# A minibinder against a bacterial four-helix bundle protein

The target was a bacterial four-helix bundle protein, possibly one domain of a longer chain. Its binding site combined a helical surface, rich in aromatic residues and lysines, with the N-terminal segment and nearby loops.

Target sequence: MAKIERFEDLEVWQTSMKLCADIYKITNSELFSKDFGLKDQIRRSAVSVPSNISEGYERDSKRQFMYFLVIAKGSCGELRTQLKIARELNYIEEFVFSEINNQCVSTSKQLKGFINYLSTYKDKK

Starting binder, 71 residues: SPVYDVTDDMTLDDVVEHLRQIAEQIAEQEGGMSMAEGITTARGIVQGAIFFQDPHADTMERAIDELKRQQ

Folding the sequences together gives this model.
């Protein structure tokens, strides 16, 4: 039987944490690490995803949770854009970009599904 | 928009088929989205059901795992 007793139990949170770790790893590469501006921005976007999931979880309302999940999904969009910029600048290899971009898309789709459930649940009232 | 509706008289196979239909609808609405991405979105719906203690959450979780296995 599945139980969600804390935000760490959420699959989408766990996926977003792995994404963060991967972003920190690739931004330490030789070329990427020299672009302090993009490195700082992409790391902030990556951290924002699980941070907003956690904050939404800790709020005492379904509406507030949904609000923060929407913000987290928006951060996924920022992150994908920054990954594409890094790819265009040849800071990361195409294979690496593809793998991390897929993780970002997966996180975004999971957030979309979670938000869809919350919207449907509210409409049943 | 896709709407899930799992009821007490649905078998595990019924719920698998229901989630498959939802994933297909999501993939069609988004244009260019694969069935795999539609299934990933459906996993998010199941997480929502688990979080809000939906009485069918266990069956939905089993069903989404089976749907992923069939892919």
């Amino acid at each position: 039987m599945a139980k969600i007793e804390r935000f760490e139990d959420l699959e989408v949170w766990q996926t977003s944490m792995k994404l963060c770790a991967d972003i920190y790893k690739i931004t330490n590469s030789e070329l990427f690490s020299k672009d302090f501006g993009l490195k700082d921005q992409i790391r902030r976007s990556a951290v924002s995803v699980p941070s907003n999931i956690s904050e939404g979880y800790e709020r005492d309302s379904k509406r507030q949770f949904m609000y923060f999940l929407v913000i987290a999904k928006g951060s996924c969009g920022e992150l994908r854009t920054q990954l594409k910029i890094a790819r265009e600048l040849n800071y990361i290899e195409e294979f690496v970009f593809s793998e991390i971009n897929n993780q970002c898309v997966s996180t975004s789709k999971q957030l979309k599904g979670f938000i869809n459930y919350l919207s449907t649940y509210k409409d049943k009232k | 928009s896709p709407v899930y509706d799992v009821t007490d008289d649905m078998t595990l196979d019924d719920v698998v088929e229901h989630l498959r239909q939802i994933a297909e609808q999501i993939a069609e609405q988004e244009g260019g989205m694969s069935m795999a991405e539609g299934i990933t979105t459906a996993r998010g719906i199941v997480q929502g059901a688990i979080f809000f203690q939906d009485p069918h959450a266990d069956t939905m979780e089993r069903a989404i795992d089976e749907l992923k296995r069939q892919q």

The binder's second helix lay against target Gly113, Phe114 and Tyr117, flanked by salt bridges to target Glu11 and Lys112. All structures and binding effects described here were computed, not measured. Each mutant carried one or more mutations in the binder and was built on, and compared with, the running best.

## The face of binder helix 2

The first mutation, Ile45Pro, replaced a helix 2 residue that rested against target Gly113 and Tyr117. When it was applied, binding was predicted to weaken greatly, and the starting design was kept. The mutant could not be placed reliably on the target. Proline lacks a backbone amide hydrogen and probably disrupted the helix.

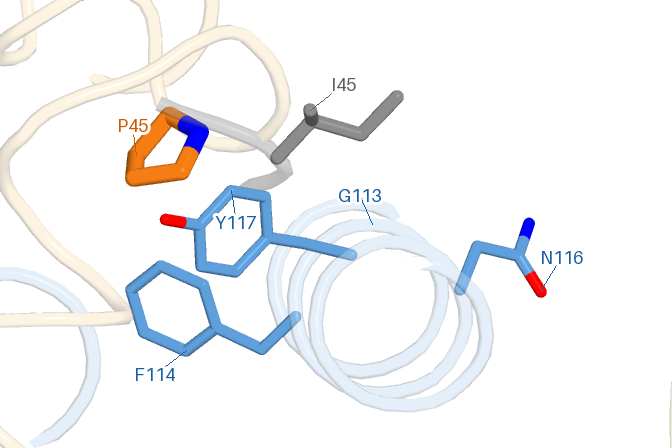
Ile45Pro is shown with the old side chain in gray, the new one in orange, and target Gly113, Phe114, Asn116 and Tyr117 in blue. These views use one predicted model apiece and draw its polar contacts as dashes; the text goes by what most predictions agree on, which may be fewer bonds.

Ile45Met exchanged the same isoleucine for a longer, unbranched side chain. This mutant gave a predicted gain in affinity and became the running best. Methionine touched target Gly113 but not Tyr117, and hydrogen bonds were lost from binder Gln47 to target Val12 and Gln110, and from binder Asp54 to target Tyr117. These losses did not explain the gain, although a flexible side chain may have fitted better over the glycine.

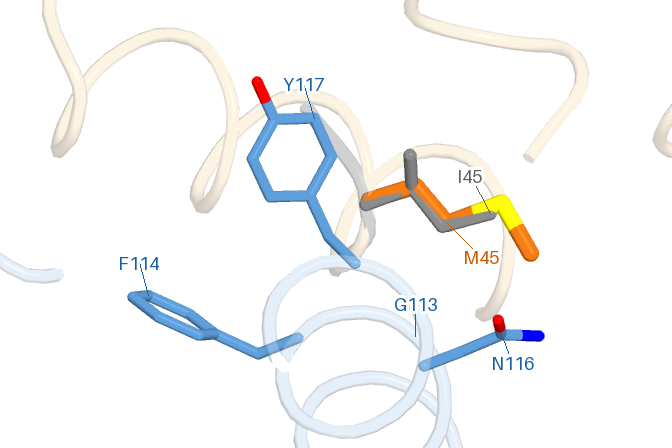
Ile45Met is shown beside target Gly113, Phe114, Asn116 and Tyr117.

Phe51Tyr added a hydroxyl to a ring nestled among target Ile4, Tyr57, Phe65 and Phe114. With this mutation, computed binding came out stronger than for the running best, and it was carried forward. Tyrosine kept the same neighbours. No new hydrogen bond appeared, so the benefit may have reflected a subtle change in fit.

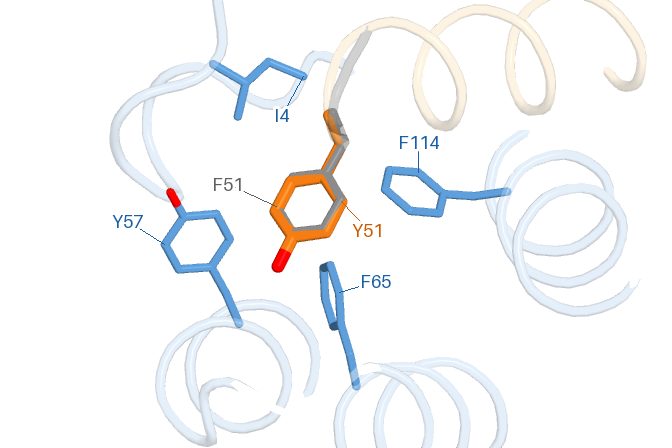
Phe51Tyr is shown among target Ile4, Tyr57, Phe65 and Phe114.

## The salt bridges and the aromatic cluster

Arg43His altered the helix 2 residue that formed a salt bridge with target Glu11. In this mutant, the modelled interaction was disfavoured, and arginine stayed. Histidine still touched the glutamate and hydrogen-bonded to it, but a mostly neutral ring was probably a poor substitute for a full positive charge.

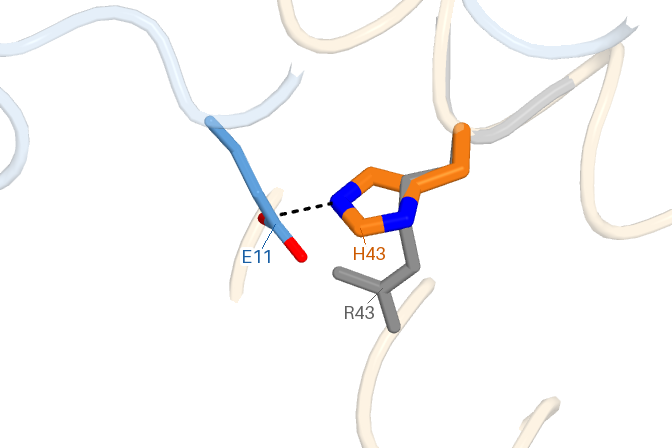
Arg43His is shown opposite target Glu11.

In helix 1, Glu30Tyr replaced the salt-bridge partner of target Lys112. The prediction suggested that this mutation was highly unfavourable to binding, and it was dropped. Tyrosine lay against the lysine and hydrogen-bonded to it, while binder Ile50 lost contact with target Lys3. The neutral contact apparently could not replace the charge pair.

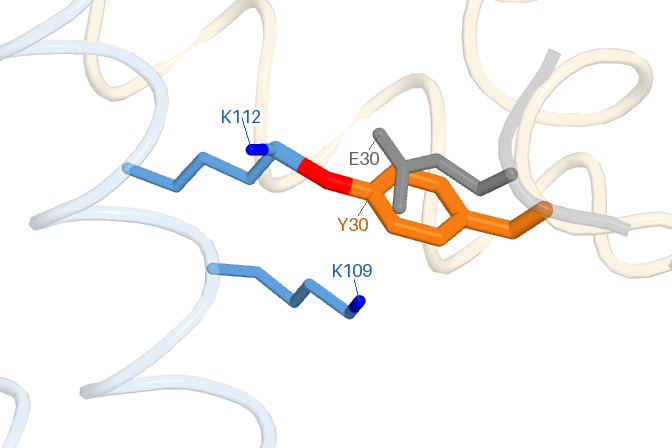
Glu30Tyr is shown with target Lys109 and Lys112.

Arg43Glu reversed the charge facing target Glu11. The substitution sharply reduced predicted affinity and was not kept. Two carboxylates now sat close together, and their repulsion probably outweighed new contacts elsewhere, including a salt bridge from binder Glu30 to target Lys109. Position 43 thus ranked positive above neutral, and neutral above negative.

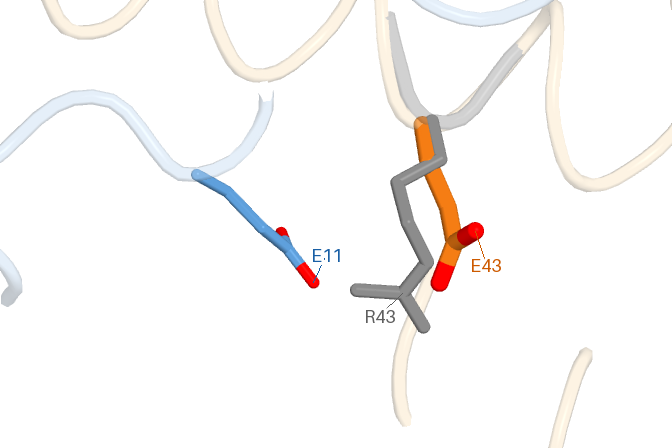
Arg43Glu is shown opposite target Glu11.

Glu30Val put a short hydrophobic residue in place of the glutamate paired with target Lys112. When it was applied, binding was expected to weaken greatly, so glutamate remained. Valine made no lasting contact with the target, and binder Ile50 again parted from target Lys3. As with tyrosine, the missing salt bridge was the likely cause.

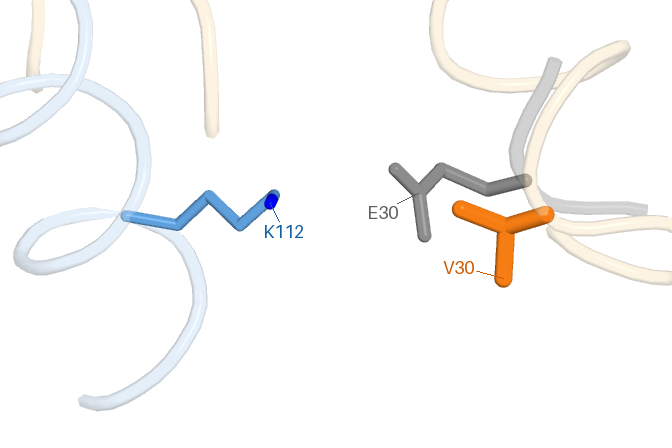
Glu30Val is shown with target Lys112.

Tyr51Arg introduced a charge where the ring had met target Ile4, Tyr57, Phe65 and Phe114. The mutant showed a large predicted loss of affinity and was set aside. Arginine kept these neighbours except Phe65, and binder Phe52 lost target Tyr117 and Tyr121. Polar contacts gained by binder Glu30 and Gln47 did not compensate, probably because burying a charge among nonpolar groups is costly.

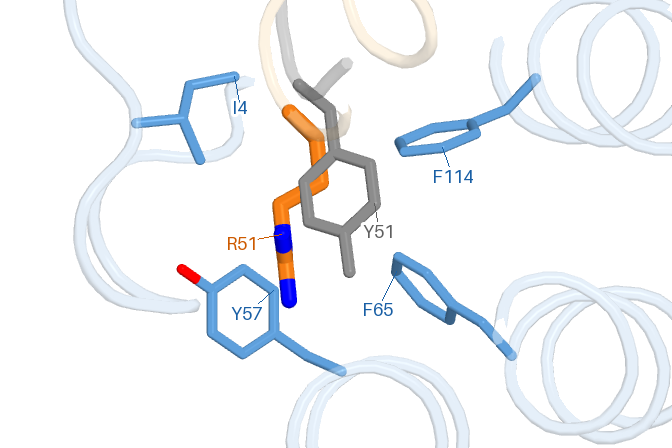
Tyr51Arg is shown among target Ile4, Tyr57, Phe65 and Phe114.

## The periphery and the surroundings of target Tyr117

Ser1Glu changed the binder's N-terminal residue, which touched and hydrogen-bonded to target Thr120. With glutamate there, predicted binding came out weaker than for the running best, and serine was retained. The new residue found no stable partner. Binder Val6 and Glu30 gained contacts with target Lys124 and Lys109, respectively, while binder Ile50 lost target Lys3. Serine may have helped to hold the chain end in place.

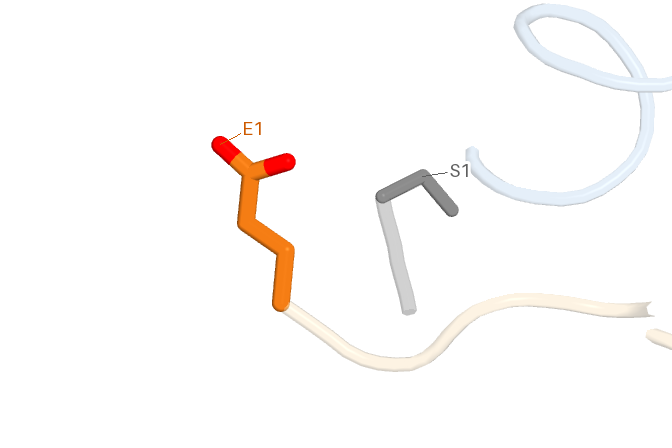
Ser1Glu is shown with the old binder laid onto the new pose and no target residue near enough to draw.

Glu30Ile and Asp58Pro were made together. The glutamate had paired with target Lys112, while the aspartate, in helix 3, had touched target Met1 and hydrogen-bonded to the backbone of target Ala2. In the double mutant, the modelled interaction was strongly disfavoured, and neither mutation was kept. Isoleucine still touched the lysine and proline the methionine, but both polar interactions were gone. The other position 30 mutants suggested that the lost charge contributed, although the two effects could not be separated.

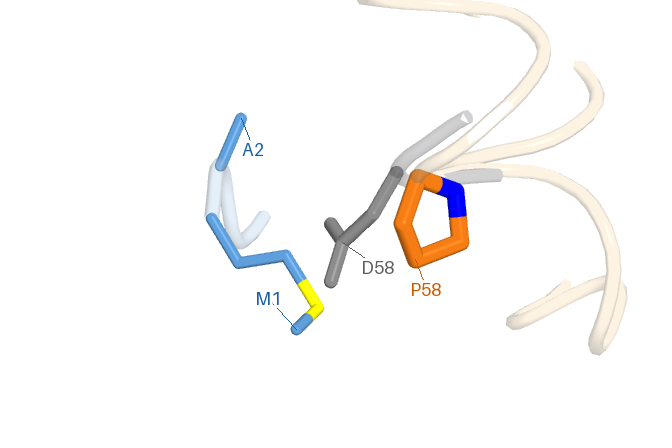
Asp58Pro is shown beside target Met1 and Ala2.

Ala49Met enlarged a small helix 2 residue lying against target Tyr117. It appeared from the prediction to be unfavourable to binding, and alanine stayed. Methionine kept that contact and binder Gln47 regained its hydrogen bonds, but binder Thr41 lost target Lys112 and binder Tyr51 lost target Phe114. The extra bulk may have shifted the helix.

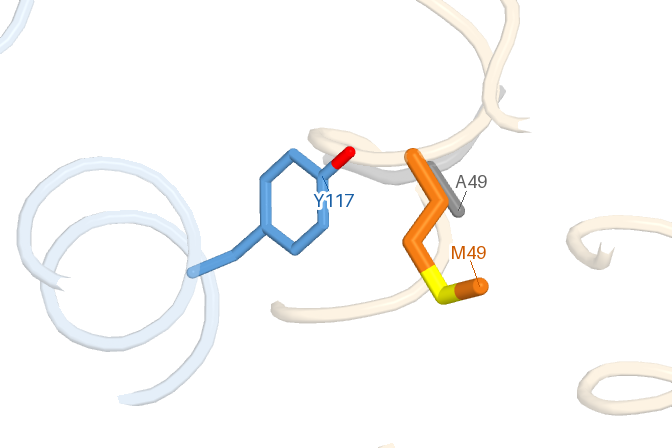
Ala49Met is shown against target Tyr117.

Asp5Gln and Asp54Phe jointly removed two charges from binder loops. Asp5 had no persistent target contact, and Asp54 only grazed target Tyr117. The substitutions greatly reduced predicted affinity and were discarded. The contacts were essentially unchanged and neither explained the loss nor identified the mutation responsible.

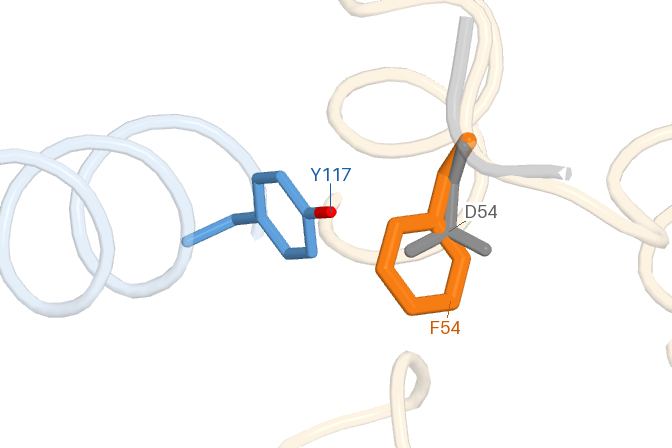
Asp54Phe is shown near target Tyr117.

Asp54Ser replaced the same lightly touching aspartate with a small polar residue. When it was applied, binding was predicted to remain about the same, and the running best stood. Serine hydrogen-bonded to target Tyr117, while binder Ile50 lost target Lys3. A negative charge therefore seemed dispensable at position 54.

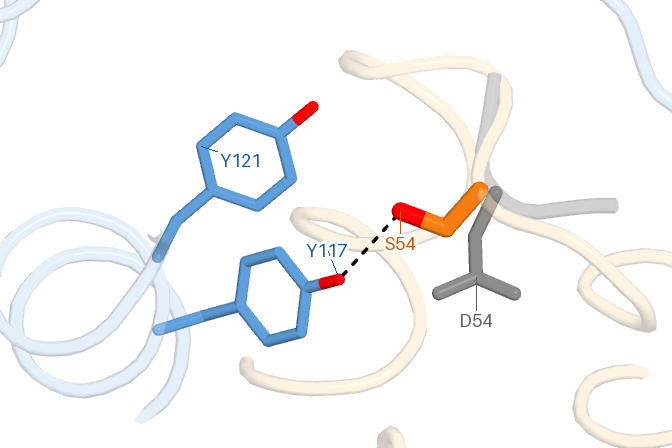
Asp54Ser is shown near target Tyr117 and Tyr121.

## The two ends of helix 2 and the binder loops

Glu37Ile changed a residue early in helix 2 that lay against target Lys109. This mutant gave a large predicted loss of affinity and was not retained. Its position on the target was too uncertain to assign contacts. Removing an acid near the lysine, or placing a β-branched residue in the helix, may have been responsible.

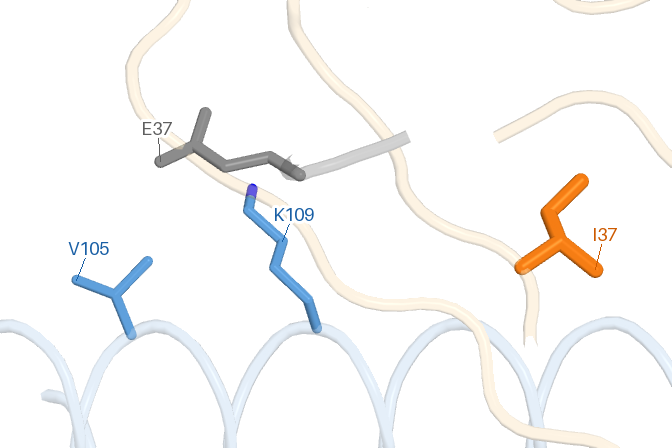
Glu37Ile is shown with target Val105 and Lys109, with the mutant laid onto the earlier design's pose.

At the other end of the helix, Phe52Met replaced a ring that contacted target Lys62, Tyr117, Leu118 and Tyr121. With methionine, computed binding came out stronger, and the mutant became the running best. Those neighbours were preserved, binder Gln47 recovered its hydrogen bonds to target Val12 and Gln110, and binder Tyr51 traded target Ile4 for Leu118. Contacts from binder Thr41 and Ile50 to target Lys112 and Lys3, respectively, were lost. The flexible side chain may have let the helix settle more comfortably.

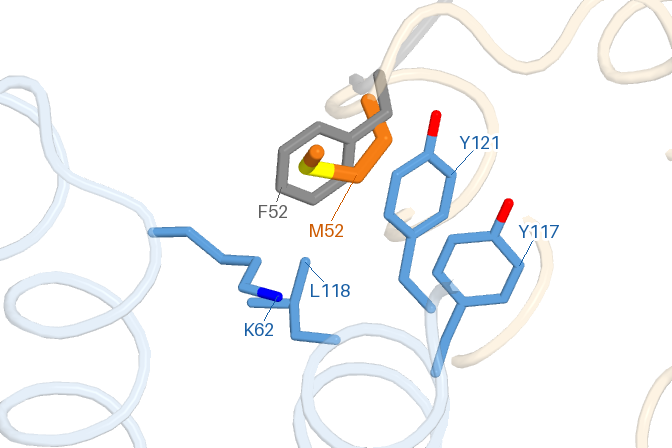
Phe52Met is shown among target Lys62, Tyr117, Leu118 and Tyr121.

Tyr4Ile and Met33Asp changed two loop residues, which had rested on target Tyr117 and Lys109, respectively. In this double mutant, the modelled interaction was strongly favoured, and both mutations were kept. Asp33 formed a salt bridge with target Lys109, whereas binder Ile4 only brushed target Lys124. Binder Val3 also reached target Thr120, binder Ile50 regained target Lys3, and binder Asp58 hydrogen-bonded to the backbone of target Ala2. The new charge pair was a plausible contributor, but neither mutation was tested alone.

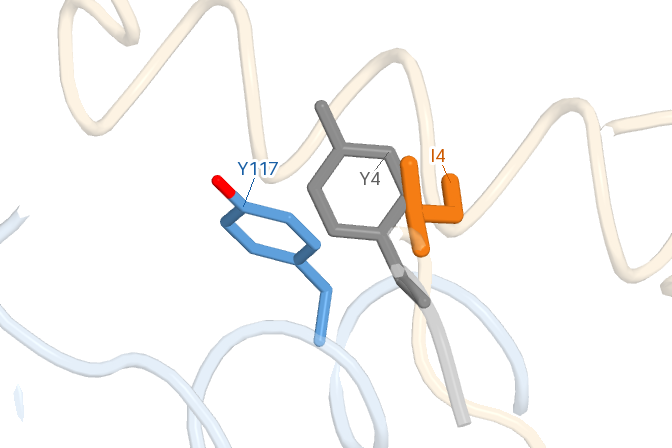
Tyr4Ile is shown with target Tyr117.

## The interface as a whole

The best design combined Tyr4Ile, Met33Asp, Ile45Met, Phe51Tyr and Phe52Met. It was predicted to bind far better than the starting design, and its interface was modelled with confidence.

Final sequence: SPVIDVTDDMTLDDVVEHLRQIAEQIAEQEGGDSMAEGITTARGMVQGAIYMQDPHADTMERAIDELKRQQ

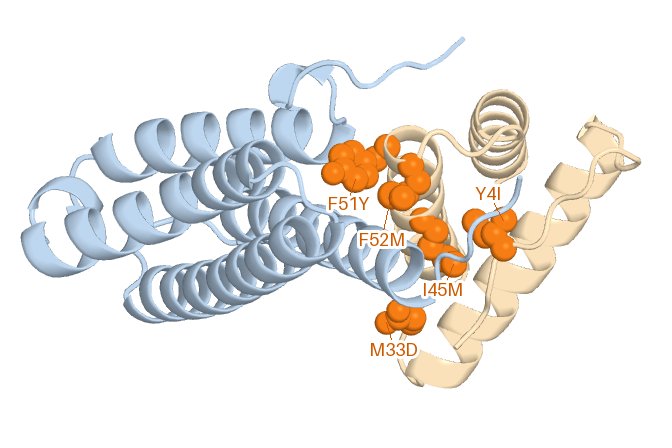
The whole final complex is shown with the target in pale blue, the binder in pale orange, and side chains that differ from the start as orange spheres.

The predictions favoured a binder whose intact second helix carried the interface. They preferred methionine at position 45 over target Gly113, a small residue at 49 against target Tyr117, tyrosine at 51 in the target's aromatic cluster, and methionine at 52 beside target Leu118 and Tyr121.

Around this core, they favoured complementary charges: arginine at 43 for target Glu11, glutamate at 30 for target Lys112, and glutamate at 37 near target Lys109. Aspartate at 33 was favoured in combination with isoleucine at 4. Serine was preferred to glutamate at position 1, and position 54 accepted aspartate or serine. The predictions argued against proline at 45, added bulk at 49, a positive charge at 51, an acid at 43, and loss of the acids at 30 and 37.